# A nanobody against a PemK/MazF family toxin

The target was a PemK/MazF family toxin from Bacteroidota, part of a type II toxin-antitoxin system. Its binding site combined β-strands with neighboring loops, and the binder was a 117-residue nanobody. All structures and outcomes here were computed, and none was measured in an assay.

Target sequence: MVINQYDVALVSSEPTAGGDVRPPRPCVIISPNEMNRQVDTLVVAPMTVTSKSYPSRVPVRSNGHTGWVVLDQIRTVDRQQVSQVLGRLSQDETDEIKQVIKELFVD

Starting nanobody: EVQLVESGGGLVQTGGSLRLSCTASGSIFNFDAMGWYRQVPGTQYELVAGISSDGTTNYEDSVKGRFTISRDNAKNTLYLQMNSLKPEDTGMYYCAGYQLKEMLWSWGQGTQVTVSS

Predicted starting complex, target first:
């Protein structure tokens, strides 16, 4: 499976202590393709359907529905936790993510 | 909400075959990803086989070469062909589909597969 930066992918959670497994959730691949091809870990930001408008969160639209890329919850996952690639974000959404990452972590 | 209904489970001997079917109430192309999940007895759901909207497939290692996921557009149906079945394949099998637009999973009710010695 080819995993590229700014793909939207389904990512499995680790099982809970009670043994329950939650369904995979959508995440945006944040790590650069050089890392994605060479290292067994990925950096992802989760997506959610409900959020307040925080500076660390990027709205995404699909047919008028608003979801959010949650950049304040960026984390590493094992490559094996990625089950399926759903598609890619638009250029406008990708550009906004880059800007927010700069604001959060660089500036 | 799209509804998914599984069928084709049953009791089969080791080495046997089954074909699971999953019929959607809406178009299966509304899903950006579909898959078959199984609940391992006493534990967790695991993805057995997945298919993305572009036709890319993914299989759990223990089923590679034995199971095949496919879609039939005319019948609006997802299939899992299971060959060379083993007792460890026993479990409840669920059809699932994900709509990125809705950020929503749709799940079927499950179909039981039991593989005897």
């Amino acid at each position: 499976m080819v995993i590229n930066q700014y793909d939207v992918a389904l990512v499995s959670s680790e099982p809970t202590a009670g043994g329950d497994v939650r369904p995979p959730r959508p995440c945006v691949i944040i790590s650069p393709n050089e890392m994605n091809r060479q290292v067994d870990t990925l950096v992802v930001a989760p997506m959610t359907v409900t959020s307040k408008s925080y500076p660390s969160r990027v709205p995404v639209r699909s047919n008028g529905h608003t979801g959010w890329v949650v950049l304040d919850q960026i984390r590493t996952v094992d490559r094996q936790q990625v089950s399926q690639v759903l598609g890619r974000l638009s250029q406008d959404e990708t550009d906004e993510i880059k800007q927010v990452i700069k604001e959060l972590f660089v500036d | 909400e799209v509804q998914l209904v599984e069928s084709g489970g049953g009791l089969v001997q080791t080495g046997g075959s089954l074909r699971l079917s999953c019929t959607a109430s809406g178009s299966i192309f509304n899903f950006d990803a579909m898959g078959w999940y199984r609940q391992v007895p006493g534990t967790q759901y695991e993805l057995v086989a997945g298919i993305s909207s572009d036709g890319t497939t993914n299989y759990e290692d223990s089923v590679k070469g034995r199971f095949t996921i496919s879609r039939d557009n005319a019948k609006n149906t997802l299939y899992l062909q299971m060959n060379s079945l083993k007792p460890e394949d026993t479990g409840m099998y669920y059809c699932a589909g994900y709509q990125l637009k809705e950020m929503l999973w749709s799940w079927g009710q499950g179909t039981q597969v039991t593989v005897s010695s």

Residues are numbered sequentially along each chain, without an antibody numbering scheme. In the starting model, the binder's CDR3 loop lay across the target's Val8, Leu10, Pro26, Met47 and Leu86, while CDR1 and CDR2 made hydrogen bonds to target Gln84 and Ser83. Each variant was made from the best design so far, called the reference, and compared with it. Mutations were always in the binder.

## The binder's contacts around target Ser83 to Leu86

With aspartate in place of Asn58, predicted affinity fell. The CDR2 asparagine had hydrogen-bonded to the backbone of target Ser83. Aspartate has a similar shape but is charged and cannot donate a hydrogen bond, which may have suited this spot poorly. The variant could not be placed reliably on the target, so its contacts were unknown.

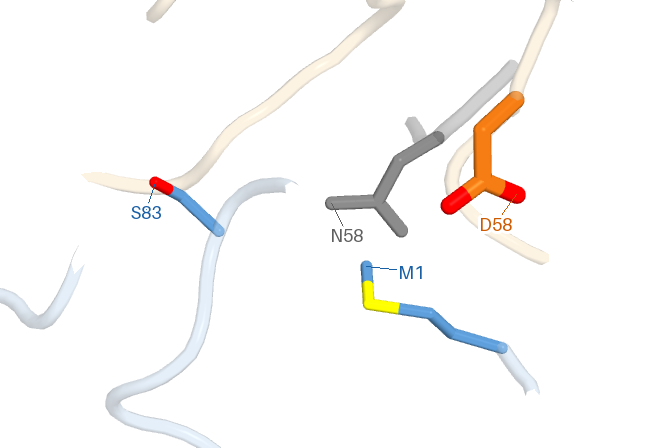
Aspartate in place of Asn58 is shown near target Met1 and Ser83, with the old side chain gray, the new one orange and target residues blue. Here and below, any dashes link polar atoms that lie close in one sampled model; some don't hold up in repeat predictions, and the text doesn't count them.

Histidine in place of Tyr98 was far inferior by the score. This CDR3 tyrosine had rested against target Leu10, Pro26 and Leu86. No dependable binding geometry emerged, but a smaller, more polar ring was plausibly a poor partner for three nonpolar side chains.

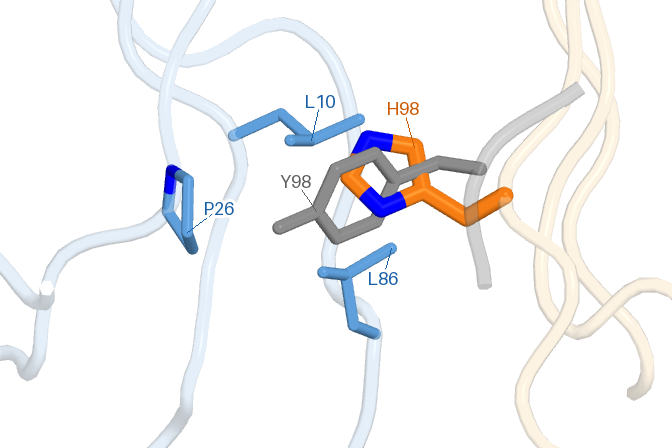
Histidine in place of Tyr98 is laid onto the earlier design's pose, beside target Leu10, Pro26 and Leu86.

Glutamine in place of Ala33 had a strongly negative predicted effect. The CDR1 alanine had only grazed target Leu10, Gln84 and Leu86. The variant's position was uncertain, though a long polar side chain may have lacked room there.

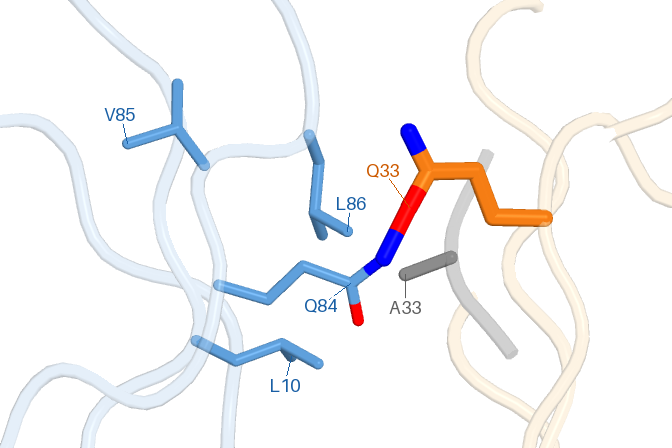
Glutamine in place of Ala33 appears with target Leu10, Gln84, Val85 and Leu86.

With glutamine in place of Gly50, predicted affinity fell sharply. The CDR2 glycine had made slight contact with target Gln84, and the variant found no convincing placement. Crowding was a possible cause, since a residue can make little contact simply because it is small. The starting design remained the reference.

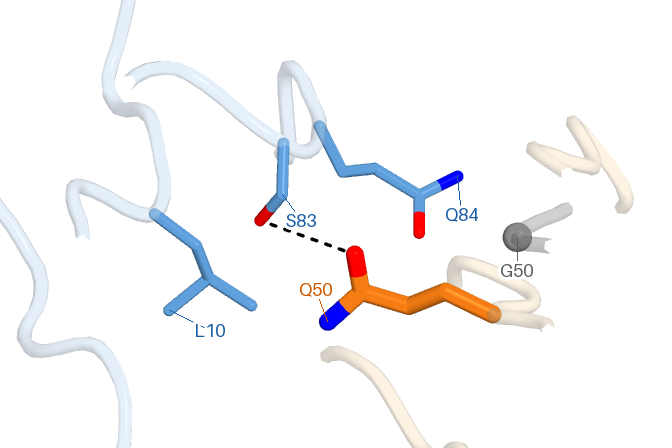
Glutamine in place of Gly50 appears with target Leu10, Ser83 and Gln84.

## CDR3 and the nonpolar face

Valine in place of Met103, together with isoleucine in place of Trp105, was inferior by the score. The methionine had reached target Met47, Thr48, Val49 and Gly67. The tryptophan had covered target Leu10, Pro23 and Pro24 and hydrogen-bonded to the Pro24 backbone. Both replacements were shorter and β-branched, and isoleucine has no side-chain donor. The model gave no trustworthy pose, and the two effects could not be separated.

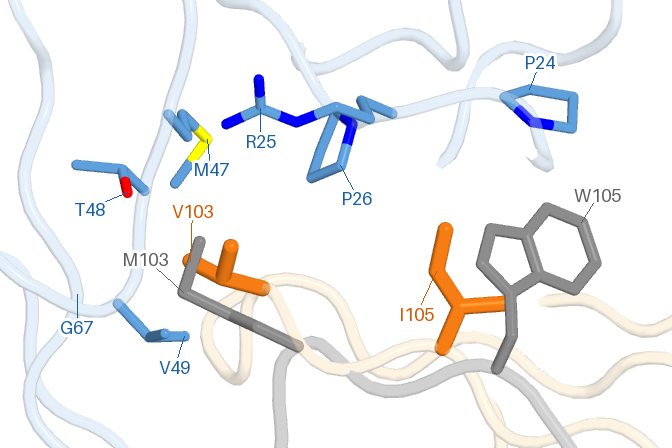
Valine in place of Met103 and isoleucine in place of Trp105 are shown with target Pro24 to Pro26, Met47 to Val49 and Gly67.

With phenylalanine in place of Tyr98, predicted affinity rose. The ring kept target Pro26 and Leu86 and exchanged Leu10 for Val8. Binder Leu100 gained target Gly87 and binder Met103 gained target Val60, while binder Asn58 lost its hydrogen bond. Removing the hydroxyl probably made the ring a better match for its oily surroundings, consistent with the histidine result. This variant became the reference.

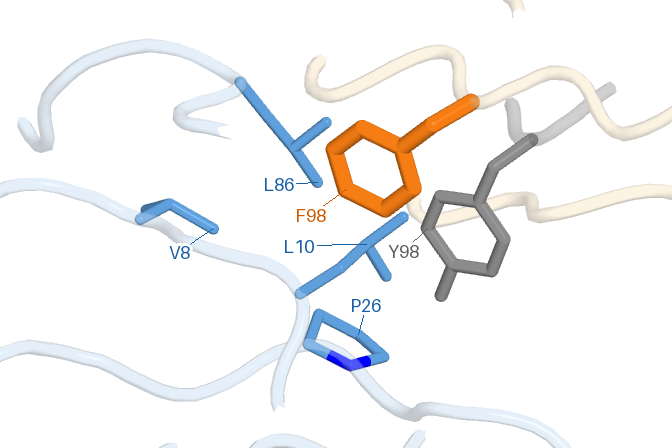
Phenylalanine in place of Tyr98 appears with target Val8, Leu10, Pro26 and Leu86.

Isoleucine in place of Met103 had a negative predicted effect. It kept target Met47 and Val49 but traded Val60 and Gly67 for Pro26 and Thr48. The binder shifted, gaining hydrogen bonds from CDR2 to target Gln84 and Val85 and losing those that its framework residue Tyr37 made to target Ser83 and Gln84 in the reference. Flexible, unbranched methionine may have fitted this surface more easily.

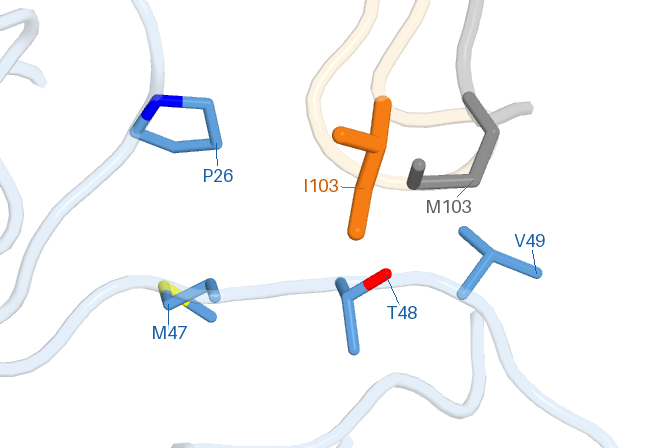
Isoleucine in place of Met103 is shown with target Pro26, Met47, Thr48 and Val49, with the old binder laid onto the new pose.

## CDR1 and the CDR3 loop

Glycine in place of Ala33 was inferior by the score. Both residues only brushed target Gln84 and Leu86, so the local contacts explained little. The binder again moved, losing the Tyr37 hydrogen bonds and recovering the one from Asn58. Together with the glutamine variant, this suggested that a methyl group was about the size the position could use.

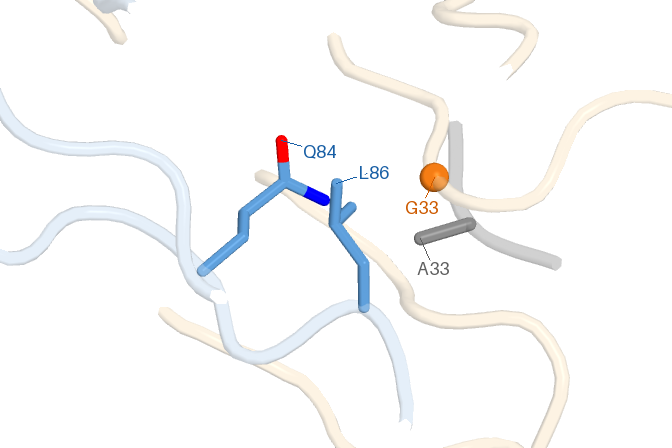
Glycine in place of Ala33 appears with target Gln84 and Leu86.

With methionine in place of Leu100 and glycine in place of Lys101, predicted affinity fell. Position 100 left target Val8 and Gly87 for Pro26, and the backbone hydrogen bond at position 101 moved from target Ser62 to His65. The pose also changed, at the cost of the binder's Tyr37 hydrogen bonds. Altered packing or a floppier loop could have been responsible.

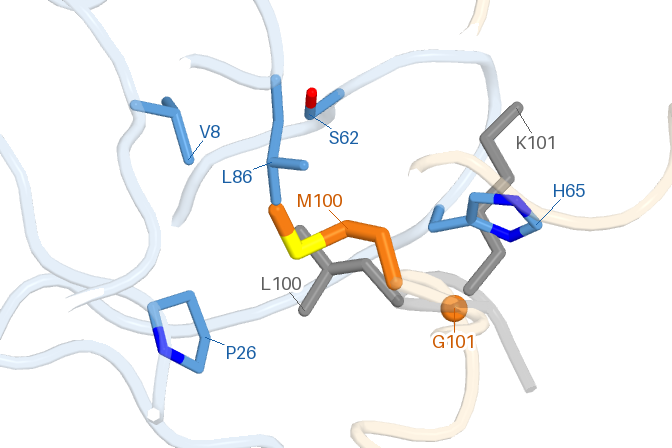
Methionine in place of Leu100 and glycine in place of Lys101 are shown with target Val8, Pro26, Ser62, His65 and Leu86, with the old binder laid onto the new pose.

One variant combined serine in place of Asp32 with phenylalanine in place of both Leu100 and Trp105, and its predicted effect was negative. The aspartate had scarcely met target Leu86, whereas the serine hydrogen-bonded to its backbone. Position 100 kept target Val8 and exchanged Gly87 for Arg88, and position 105 went from target Pro26 to Leu10. A new hydrogen bond thus did not guarantee a gain, although no single mutation could be blamed.

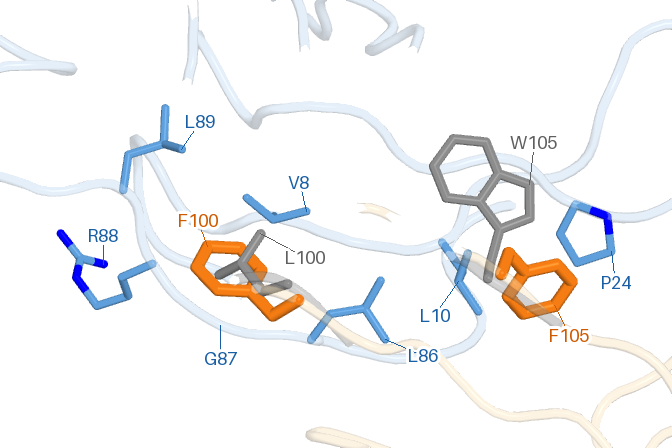
Phenylalanines in place of Leu100 and Trp105 appear with target Val8, Leu10, Pro24 and Leu86 to Leu89.

Arginine in place of Lys101 was superior by the score. The lysine had made a backbone hydrogen bond to target Ser62, while the arginine formed a salt bridge with target Glu93. Its long side chain and broad charged tip may have reached polar partners more readily. The mutation was carried forward.

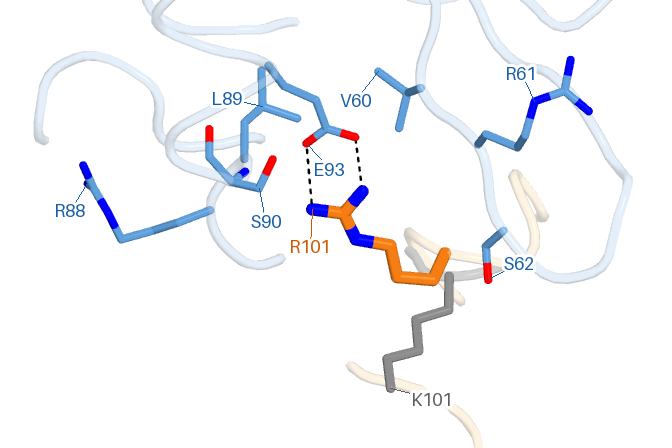
Arginine in place of Lys101 appears with target Val60 to Ser62, Arg88 to Ser90 and Glu93.

## CDR2 and the rim of the interface

With valine in place of Ser52 and threonine in place of Leu104, predicted affinity rose. Neither original residue had held a lasting target contact, and the threonine made none, but the valine settled against target Gln84. As the binder shifted, its Gln44 met target Pro15, and its Asn58 and Arg101 hydrogen-bonded to target Ser83 and His65, respectively. The binder's Tyr37 hydrogen bonds disappeared, so their loss alone was unlikely to explain the earlier declines. The new packing may have helped, but neither mutation was tested alone. Both entered the reference.

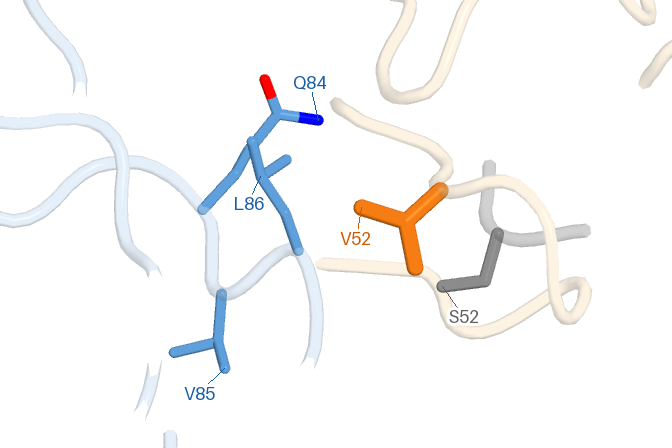
Valine in place of Ser52 appears with target Gln84, Val85 and Leu86.

Serine in place of Asp54, leucine in place of Thr57 and threonine in place of Glu102 together had a positive predicted effect. Positions 54 and 57 made no persistent target contact before or after, and position 102 still only skimmed target Val49. Hydrogen bonds from binder Met34 and Asn58 were lost, so the contacts did not explain the gain. Removing two negative charges was one possible cause. All three mutations were kept.

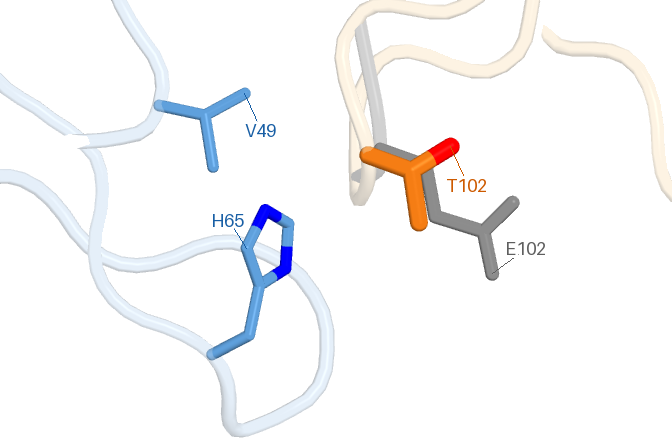
Threonine in place of Glu102 appears with target Val49 and His65.

The variant with glutamate in place of Asp32, threonine in place of Arg101 and alanine in place of Thr102 was inferior by the score. Position 32 added a faint contact with target Asn63 to its faint one with Leu86. Positions 101 and 102 stayed beside target His65 and Val49, but binder Leu100 lost target Val8. That loss or the missing positive charge might have mattered.

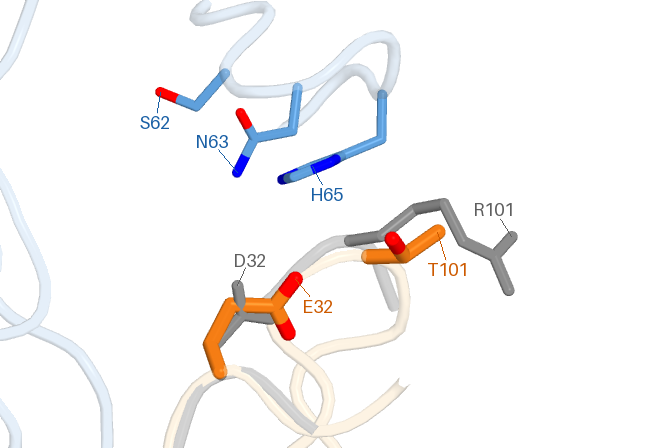
Threonine in place of Arg101 and glutamate in place of Asp32 appear with target Ser62, Asn63 and His65.

## The binder's contacts near target Val8 and Gln84

With glutamate in place of Ile51 and phenylalanine in place of Leu100, predicted affinity fell. Position 51 remained in marginal contact with target Gln84. The leucine had lain against target Val8 and Pro26, whereas the ring touched Val8, Met47 and Ser62. Either the added charge or the added bulk could have been costly.

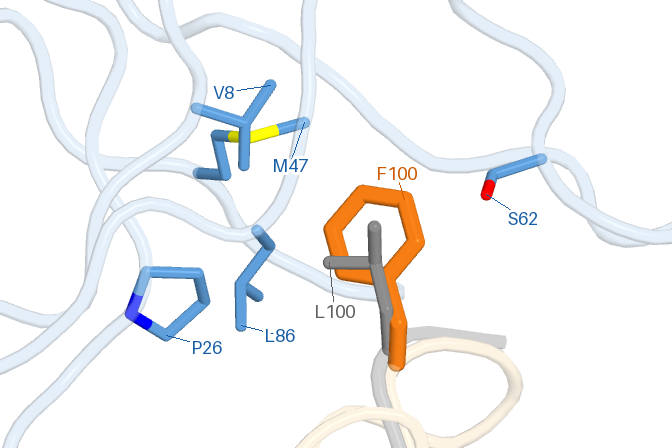
Phenylalanine in place of Leu100 appears with target Val8, Pro26, Met47, Ser62 and Leu86.

Phenylalanine in place of Leu100, on its own, had a negative predicted effect. The ring kept target Val8 and reached Met47 and His65, but again gave up Pro26. This mutation was therefore enough to cause a decline without the glutamate. Leucine's compact, branched shape probably fitted better, even though the ring touched more of the target.

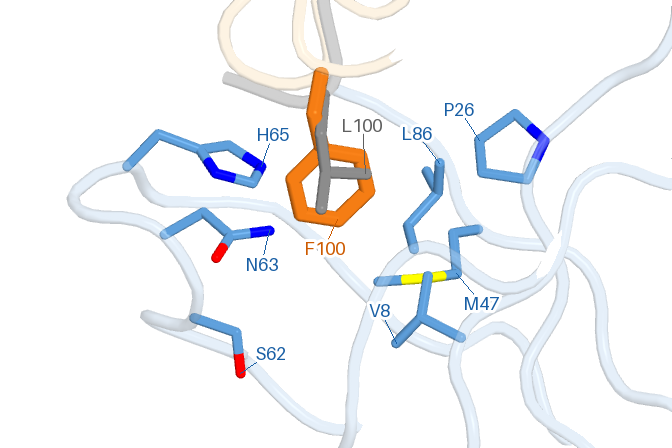
Phenylalanine in place of Leu100 is shown with target Val8, Pro26, Met47, Ser62, Asn63, His65 and Leu86.

## The whole interface

The best design carried Val52, Ser54, Leu57, Phe98, Arg101, Thr102 and Thr104. It was far superior to the starting nanobody by the score, and its interface was predicted with confidence.

Final nanobody: EVQLVESGGGLVQTGGSLRLSCTASGSIFNFDAMGWYRQVPGTQYELVAGIVSSGTLNYEDSVKGRFTISRDNAKNTLYLQMNSLKPEDTGMYYCAGFQLRTMTWSWGQGTQVTVSS

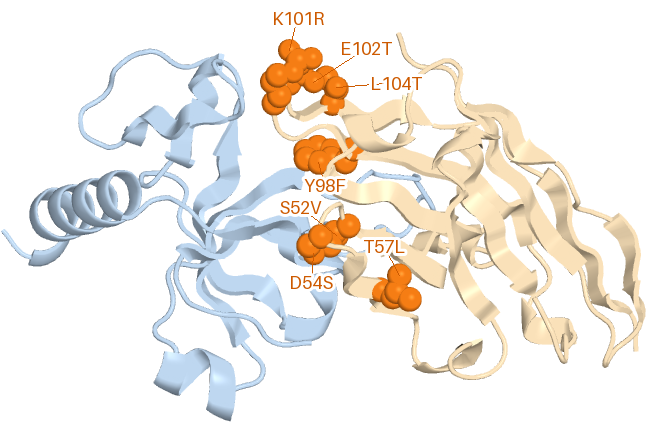
The final complex is shown with the target pale blue, the binder pale orange and the side chains that differ from the start as orange spheres.

The predictions favored a largely nonpolar CDR3 fitted closely to the target. Binder position 98 preferred a plain aromatic ring against target Leu10, Pro26 and Leu86. Position 100 preferred leucine against target Val8 and Pro26, and position 103 preferred methionine across target Pro26, Met47, Thr48 and Val49. Binder Trp105 covered target Leu10, Pro23 and Pro24 and hydrogen-bonded to the Pro24 backbone, although it was never mutated alone.

At the rim, arginine was favored at binder position 101, where it ended up against target His65. Binder Val52 and Asn58 lay against target Gln84, while framework residues Tyr37, Gln44, Tyr45 and Leu47 met target Pro24, Pro15, Val21 and Ser83 with Gln84, respectively.

Small residues were favored at two binder positions, alanine at 33 and glycine at 50. The predictions argued against glutamine at either, glycine at 33, aspartate at 58, histidine at 98, phenylalanine at 100 and isoleucine at 103. Overall, they favored well-fitted nonpolar side chains more consistently than additional hydrogen bonds.